Mutating a minibinder against shikimate kinase

The target was shikimate kinase from an unclassified Candidatus Omnitrophota bacterium.

Target sequence: MRNVVLVGFMGTGKTAVGKELAERLKMKFVDIDDIIEEQQGMEITDIFAKKGEPYFRSVEKGVIKEVSKKTGLIIAAGGGAVIDEENVKNLKSGGIMICLTASPDKILERTKGYVHRPLLNVPDPKRRITELLEKRAQFYARADCQIDTTNLTIEEILQKISEML

Starting binder: MSEDLKLFIYFLQYFLLASDDEEFKREIDKVIEKAKKKNMTPSETYREAHEVAEKFDEKARNIIKQLWKFMFG

The two are predicted to dock like this:
């Protein structure tokens, strides 16, 4: 059984979808970031801060290469991972890559639980999220398929993924 | 100042809204001013923000971790 790779921006539900998909398909769920942290014995933010971004991206590439050799995995990969074409090649070589997208409004809604106090002078975060998503769109286009999750339940997302497999 | 740095600073300030610690916010403001003055990259600015958060508490570290996921993850 080939791998299923989920990519997408924070707040699109990759982890929740990935775990539920793995349970239903009786496959193993892995998160590339968790594997990196286990391998390095450090949290990713510490790796990035103490050893730098080039080091982190090199470790990430190595982990992706090794994970992509396995089969029957549901793989969650960070949105930054697909900037490197070698990562995309490796992830696609063993599976189907699906990008989970969501509207700027939905992403904002999903981050508001973290930020509890709007400031009167804070610029419109919806516009800034849109800018960030536009910068990333070319990289997310490297996926085999996209699913807009904005108005879908987890069940509906899982059904759409099942139709693509 | 690069467009990438402007966007990073915006989201750093946005995620800081989760903090009630005014001293933490003041220390991060110093990082922001340094980043603007020296035309630092988002990665360099993040590294200094992370160093500040390590001096505070779990909540400060979580704020910077969420920023990382949003900007680099």
């Amino acid at each position: 059984m080939r791998n299923v790779v989920l990519v997408g921006f924070m707040g699109t539900g990759k982890t929740a979808v990935g775990k539920e998909l793995a349970e239903r398909l009786k496959m193993k769920f892995v998160d590339i970031d968790d594997i990196i942290e286990e391998q390095q014995g450090m949290e990713i933010t510490d790796i990035f801060a103490k050893k730098g971004e080039p080091y982190f991206r090199s470790v990430e590439k190595g982990v992706i290469k090794e994970v992509s050799k396995k089969t029957g995995l549901i793989i969650a990969a960070g949105g930054g991972a697909v900037i490197d074409e070698e990562n995309v090649k490796n992830l696609k070589s063993g599976g189907i890559m699906i990008c989970l997208t969501a509207s700027p409004d939905k992403i904002l809604e999903r981050t508001k639980g973290y930020v509890h106090r709007p400031l009167l002078n804070v610029p419109d975060p919806k516009r800034r999220i849109t800018e960030l998503l536009e910068k990333r769109a070319q990289f997310y286009a490297r996926a085999d398929c996209q699913i807009d999750t904005t108005n879908l339940t987890i069940e509906e997302i899982l059904q759409k993924i099942s139709e693509m497999l | 100042m690069s467009e990438d740095l402007k966007l990073f600073i915006y989201f750093l300030q946005y995620f800081l809204l989760a903090s009630d610690d005014e001293e933490f916010k003041r220390e991060i403001d110093k990082v922001i001013e340094k980043a603007k003055k020296k035309n630092m990259t988002p990665s360099e600015t993040y590294r200094e923000a992370h160093e500040v958060a390590e001096k505070f508490d779990e909540k400060a570290r979580n704020i910077i971790k969420q920023l990382w996921k949003f900007m680099f993850g």

All structures and outcomes here were computed, with a predicted interface score deciding each comparison in place of an assay.

1. The candidate R47V/I63M/Q66V/F72T was far inferior by the score to the starting binder, the initial reference. In that reference, binder Phe72 lay against target Phe48 and hydrogen-bonded through its backbone to Arg57, while binder Arg47 and Gln66 met target Ala49 and Tyr114. The candidate had no reliable binding mode, so no single mutation could be blamed.

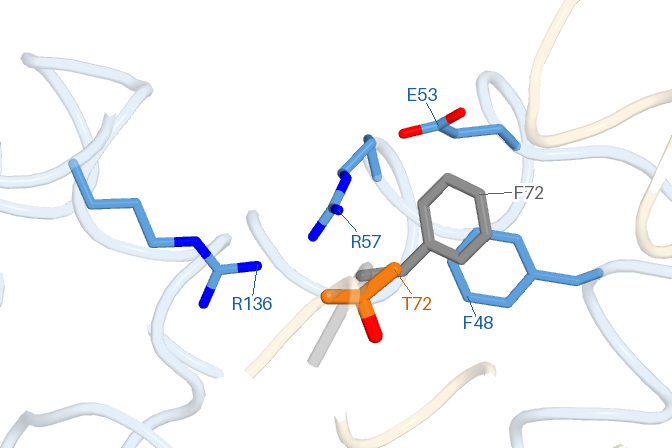
F72T near target Phe48 and Arg57, with the old side chain gray, the new one orange and target residues blue. Only one of the repeated predictions is pictured each time, with dashes for its possible hydrogen bonds; the description keeps to bonds found in a majority of the models.

2. Y14F/K25L/R47K/Q66E came out ahead in the prediction and became the reference. In binder helix 1, Tyr14 had touched target Val115 and Pro125; Phe14 reached Leu108, Thr111, Leu119, Val122 and Pro125. This largely nonpolar patch plausibly suited a ring without a hydroxyl. Credit was shared, however: binder Glu66 added a hydrogen bond to target Tyr114, while Lys47 lost one to Ala49 and Leu25 grazed Arg117.

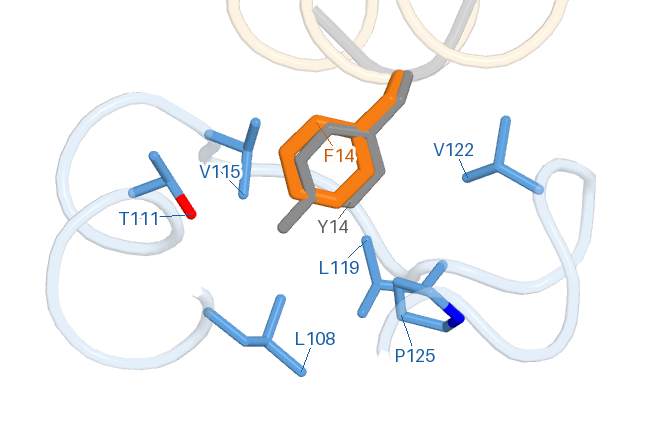
Y14F among target Leu108, Thr111, Leu119, Val122 and Pro125.

3. S19Q/H50L/E66L/F72E was computed to be strongly unfavorable. Leucine side chains could not supply the hydrogen bonds that binder His50 and Glu66 had made to target Asp46 and Tyr114. Glu72 also put a charge where a ring had met target Phe48. With no dependable placement of the binder, these remained possible explanations only.

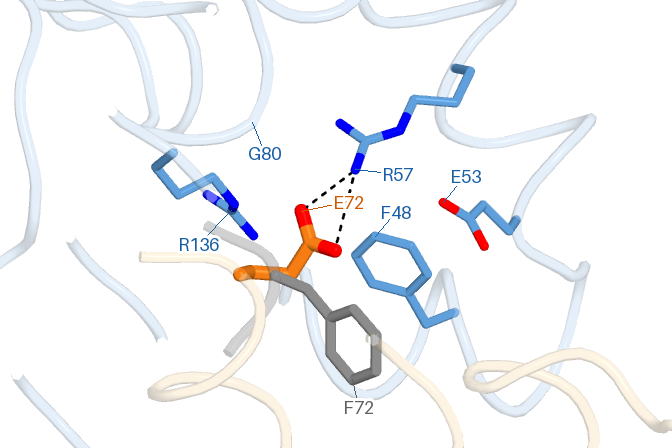
F72E near target Phe48, Glu53 and Arg57.

4. With L25A/F72Y, the candidate came out behind in the prediction. Binder Tyr72 still rested on target Phe48, but the backbone hydrogen bond to Arg57 disappeared, as did that between binder Gly73 and target Gly80. The added hydroxyl may have displaced the binder's tail, although Ala25 also gave up a faint contact with target Arg117.

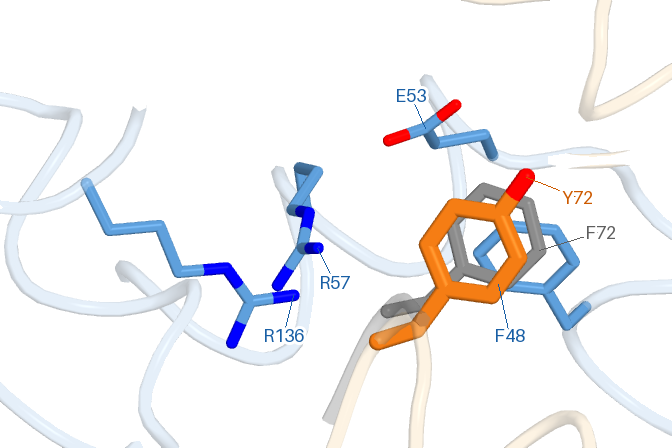
F72Y beside target Phe48 and Arg57.

5. F11Q/F15L/A18V/K69A proved much inferior by the score. In helix 1, binder Phe11 had covered target Arg128 and Ile129, Phe15 had met Thr111, and Ala18 had met Val115. Removing two aromatic rings may have undermined this face, but the modelled complex was too uncertain to show it.

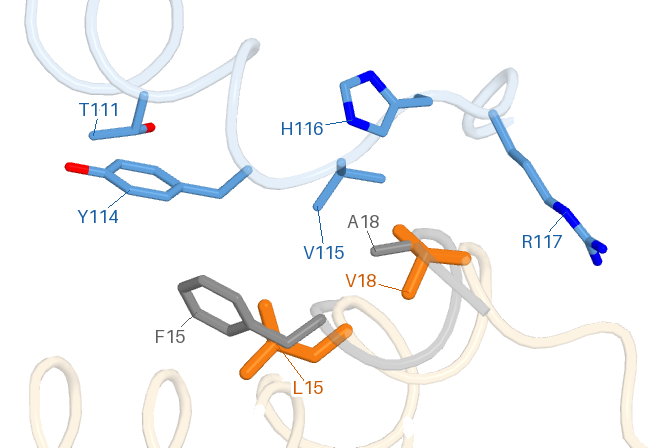
A18V and F15L near target Thr111, Tyr114 and Val115.

6. The prediction put Y10E/L16F/A18L/F70V far behind. In helix 4, binder Phe70 had nestled among target Phe9, Met10, Thr111, Ile129 and Leu132; Val70 reached only Met10, probably being too short to fill the pocket. Binder Glu10 formed a salt bridge with target Arg128 but lost tyrosine's backbone-directed hydrogen bonds to Val122 and Pro123. Phe16 and Leu18 made no lasting contact.

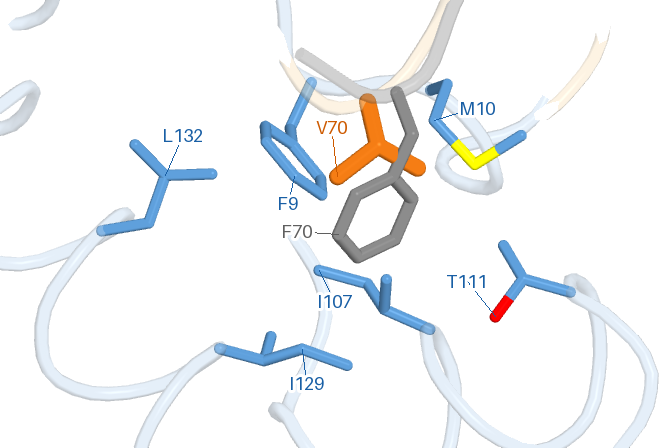
F70V with target Phe9, Met10, Thr111, Ile129 and Leu132.

7. Y10T/F11H/A18K/S43N was also computed to be highly unfavorable. Binder Thr10 kept only target Arg128 of tyrosine's partners, and His11 lost Ile129. Binder His11, Lys18 and Asn43 formed hydrogen bonds to target Arg128, Thr111 and Glu53, respectively, but these apparently could not compensate for the lost aromatic packing.

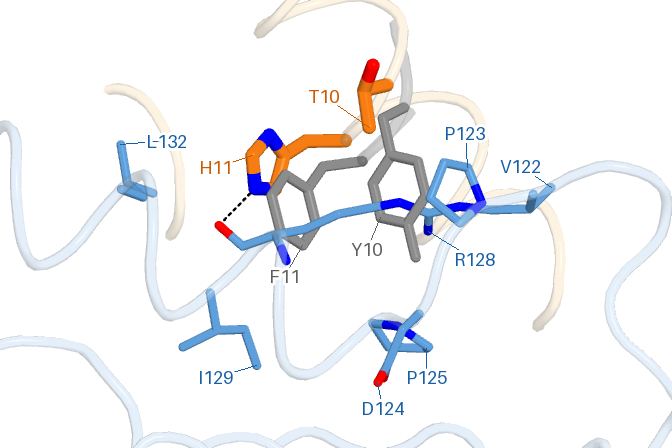
Y10T and F11H near target Val122, Pro123, Arg128 and Ile129.

8. By the score, L7F/F14E was inferior by a wide margin. Binder Glu14 abandoned the patch that phenylalanine had occupied and touched only target Val115. A carboxylate is costly to bury among nonpolar groups, which likely contributed. The bulkier binder Phe7 also lost target Lys135.

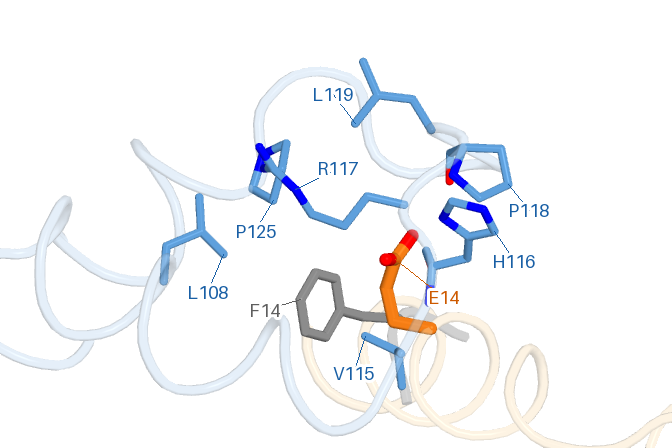
F14E near target Leu108, Val115, Leu119 and Pro125.

9. L17Y/A18D/H50F/E54Q was computed to be unfavorable. Binder Tyr17 added hydrogen bonds to the backbone of target Leu120 and Asn121, Asp18 paired with Lys112, and Gln54 removed a like charge near Asp46. Against these gains, binder Phe50 lost histidine's hydrogen bond to target Asp46, and Glu66 lost its packing on Tyr114. The contacts did not clearly explain the result.

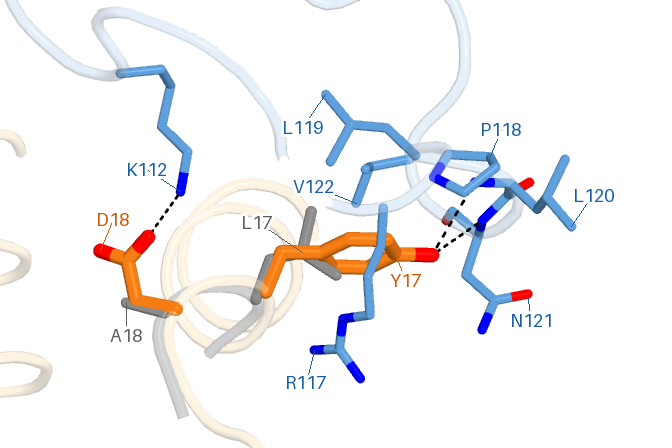
L17Y and A18D with target Lys112, Leu120 and Asn121.

10. Y46R/K69A fell far behind in the prediction, yielding no trustworthy complex. In helix 3, binder Tyr46 had lain on target Thr45 and Phe48, a surface that may suit a ring better than a flexible cation. Binder Lys69 had only brushed target Met10, but K69A also appeared in candidate 5, so it could not be assumed harmless.

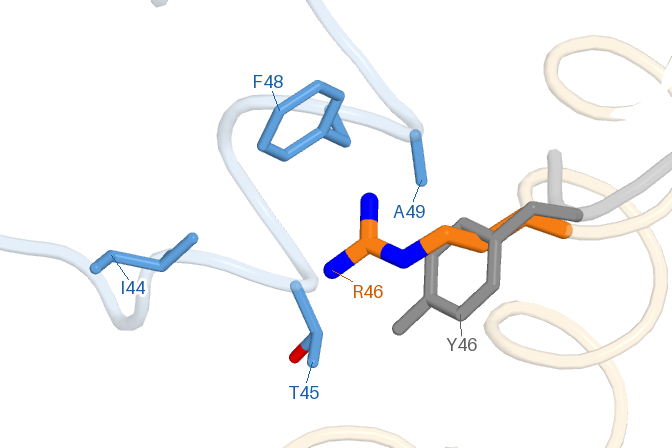
Y46R near target Thr45 and Phe48.

11. K6E/L17G was superior by the score and became the reference. Binder Lys6 had made no consistent contact, whereas Glu6 formed a salt bridge with target Arg128. Binder Gly17 surrendered leucine's packing on target Val115, Leu119 and Val122, only skimming His116 and Arg117. The charge pairing offered the simpler explanation, though glycine may have eased the fit against this loop; neither mutation was tested alone.

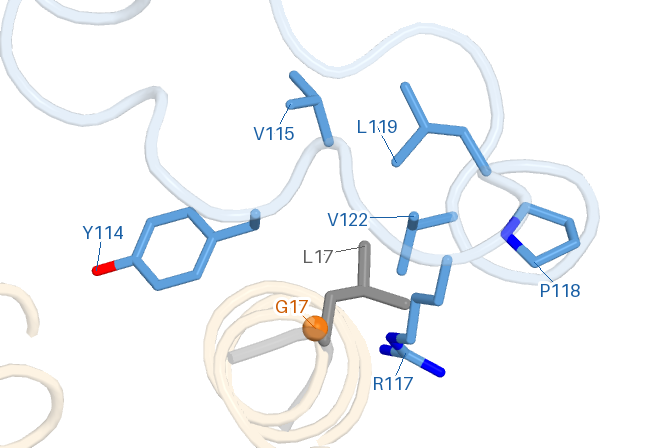
L17G beside target Val115, Arg117, Leu119 and Val122.

12. The computed effect of E3K/Y10L/F15M/F70M was severely unfavorable. Binder Lys3 reversed a charge that had paired with target Lys135, and Asp4 lost its salt bridge there too. Binder Leu10 lost the hydrogen bonds to target Val122 and Pro123, Met15 left Tyr114, and Met70 traded phenylalanine's pocket for Ile107. Hydrophobicity alone did not seem to replace the rings.

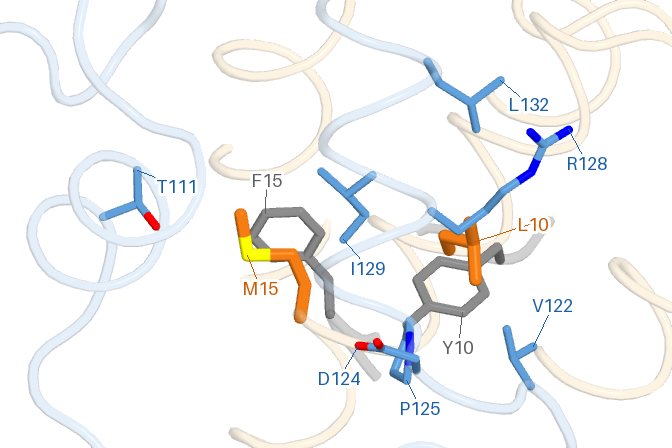
Y10L and F15M near target Thr111, Val122, Pro125 and Arg128.

13. A18V/S19E/K47A/F72K came out far behind in the prediction. Binder Lys72 retained target Phe48 but lost the backbone hydrogen bond to Arg57, perhaps because a cation sat poorly near that arginine. Binder Phe70 also lost its bond to target Arg136, and Val18 lost Tyr114. Ala47 still met target Ala49, while Glu19 had no stable partner.

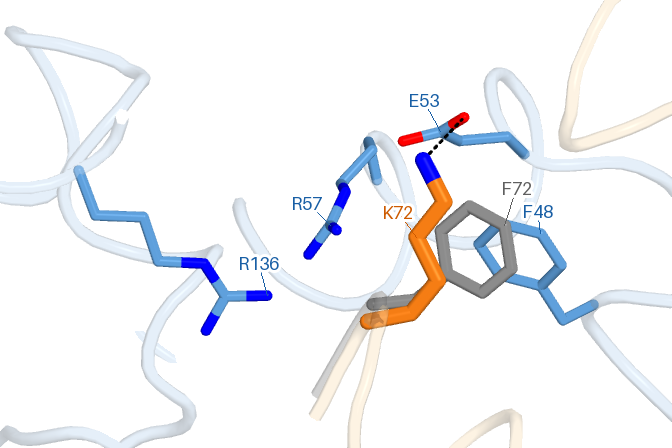
F72K with target Phe48, Arg57 and Arg136.

14. E6Q/L7E/F14Y/F72A was inferior by the score. Binder Gln6 forfeited the salt bridge to target Arg128, although Glu7 made one with Lys135. Binder Tyr14 packed broadly and hydrogen-bonded to target Thr111, so the patch could accommodate a hydroxyl, and Ala72 kept both Phe48 and Arg57. The lost Arg128 pairing, or binder Phe70 slipping from target Ile129 and Arg136, may have mattered more.

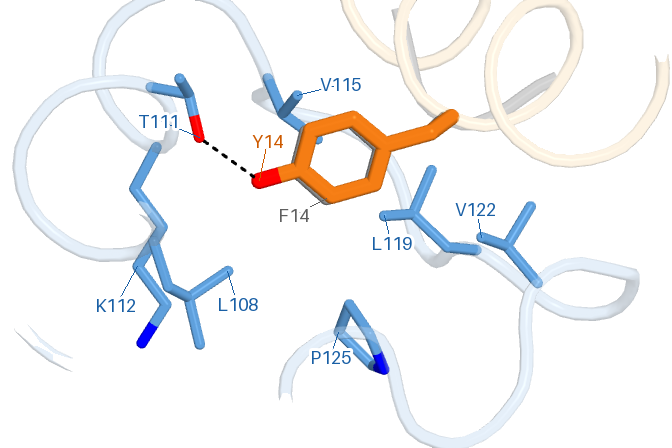
F14Y among target Leu108, Thr111, Leu119 and Pro125.

15. The prediction placed E3D/Y10G/F11L/A18R behind the reference. The shorter binder Asp3 no longer reached target Lys135, Gly10 scarcely met Arg128, and Leu11 lost Ile129. Binder Arg18 hydrogen-bonded to the backbone of target Thr111 and Lys112, possibly softening the loss of two rings.

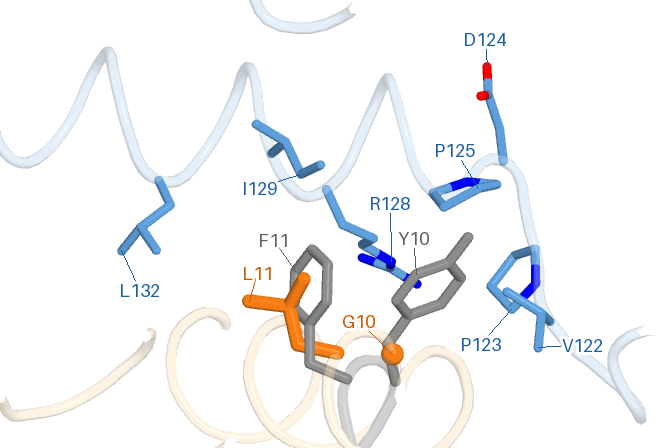
Y10G and F11L near target Val122, Pro123, Arg128 and Ile129.

16. S43A/E66K was about level by the score, and the reference was kept. Binder Ala43 stayed on target Phe48 but lost serine's hydrogen bond to Glu53, while Lys66 packed against Tyr114 despite the charge reversal. Both positions appeared tolerant, unless their effects cancelled.

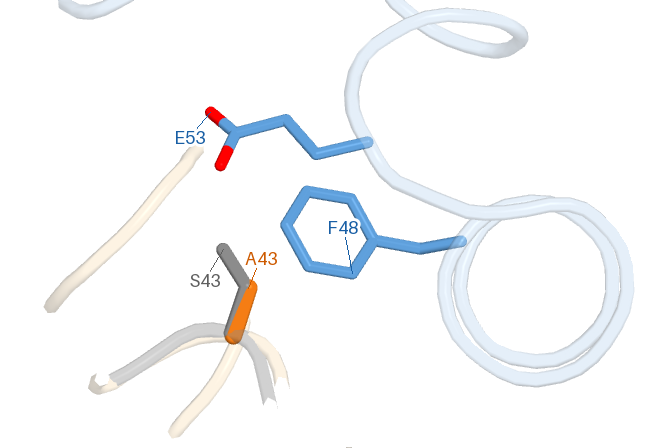
S43A beside target Phe48 and Glu53.

17. G17Y/S43L/K69E/G73Y was computed to be very unfavorable. At the binder's terminus, Tyr73 hydrogen-bonded to target Lys14 and Asp33, while Tyr17 spread along the loop around Val122 and Glu69 met Met10. However, binder Leu43 lost the Glu53 hydrogen bond and Trp68 lost target Phe56. The added bulk may have disturbed the fit, though the contacts left the large drop unexplained.

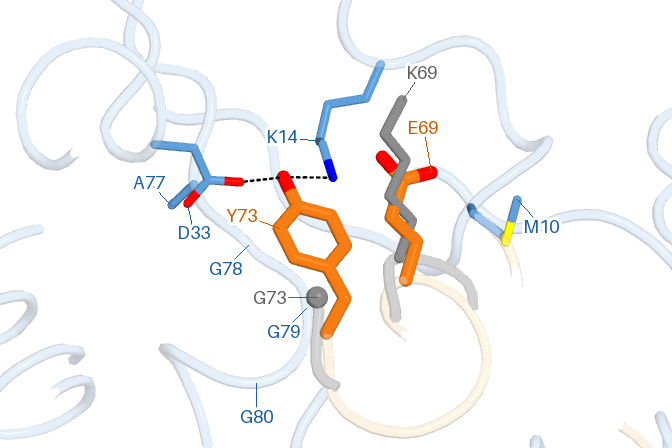
G73Y and K69E with target Met10, Lys14 and Asp33.

The best design overall was candidate 11, predicted to be superior to the start, with a confidently modelled interface. It carried K6E/Y14F/L17G/K25L/R47K/Q66E.

Final binder: MSEDLELFIYFLQFFLGASDDEEFLREIDKVIEKAKKKNMTPSETYKEAHEVAEKFDEKARNIIKELWKFMFG

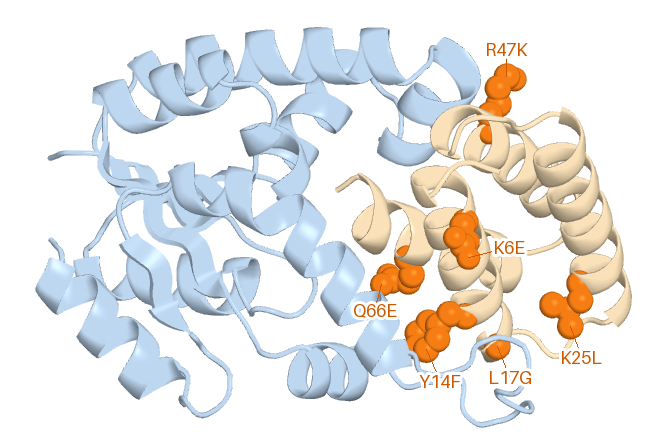
The final complex, with the target pale blue, the binder pale orange and side chains differing from the start as orange spheres.

The predictions favored an aromatic face on binder helix 1: Tyr10 bonding to the backbone of target Val122 and Pro123, Phe11 on Arg128 and Ile129, and Phe14 by Leu108 and Pro125. Alongside it, they favored acidic binder residues at positions 3, 4 and 6, facing target Lys135 and Arg128.

In helix 4, they favored binder Phe70 in the pocket around target Phe9 and Leu132, and Phe72 on Phe48, with backbone bonds to Arg136 and Arg57. Binder Tyr46 and Trp68 also covered target Phe48, and His50 bonded to Asp46, though Trp68 was never varied. Binder positions 43 and 66 seemed to allow some latitude.

The predictions argued against shrinking or charging the binder's aromatic anchors, enlarging Ala18, placing tyrosine at 17, or trading nonpolar packing for extra hydrogen bonds. Because mutations always came in groups, each of these preferences remained an inference.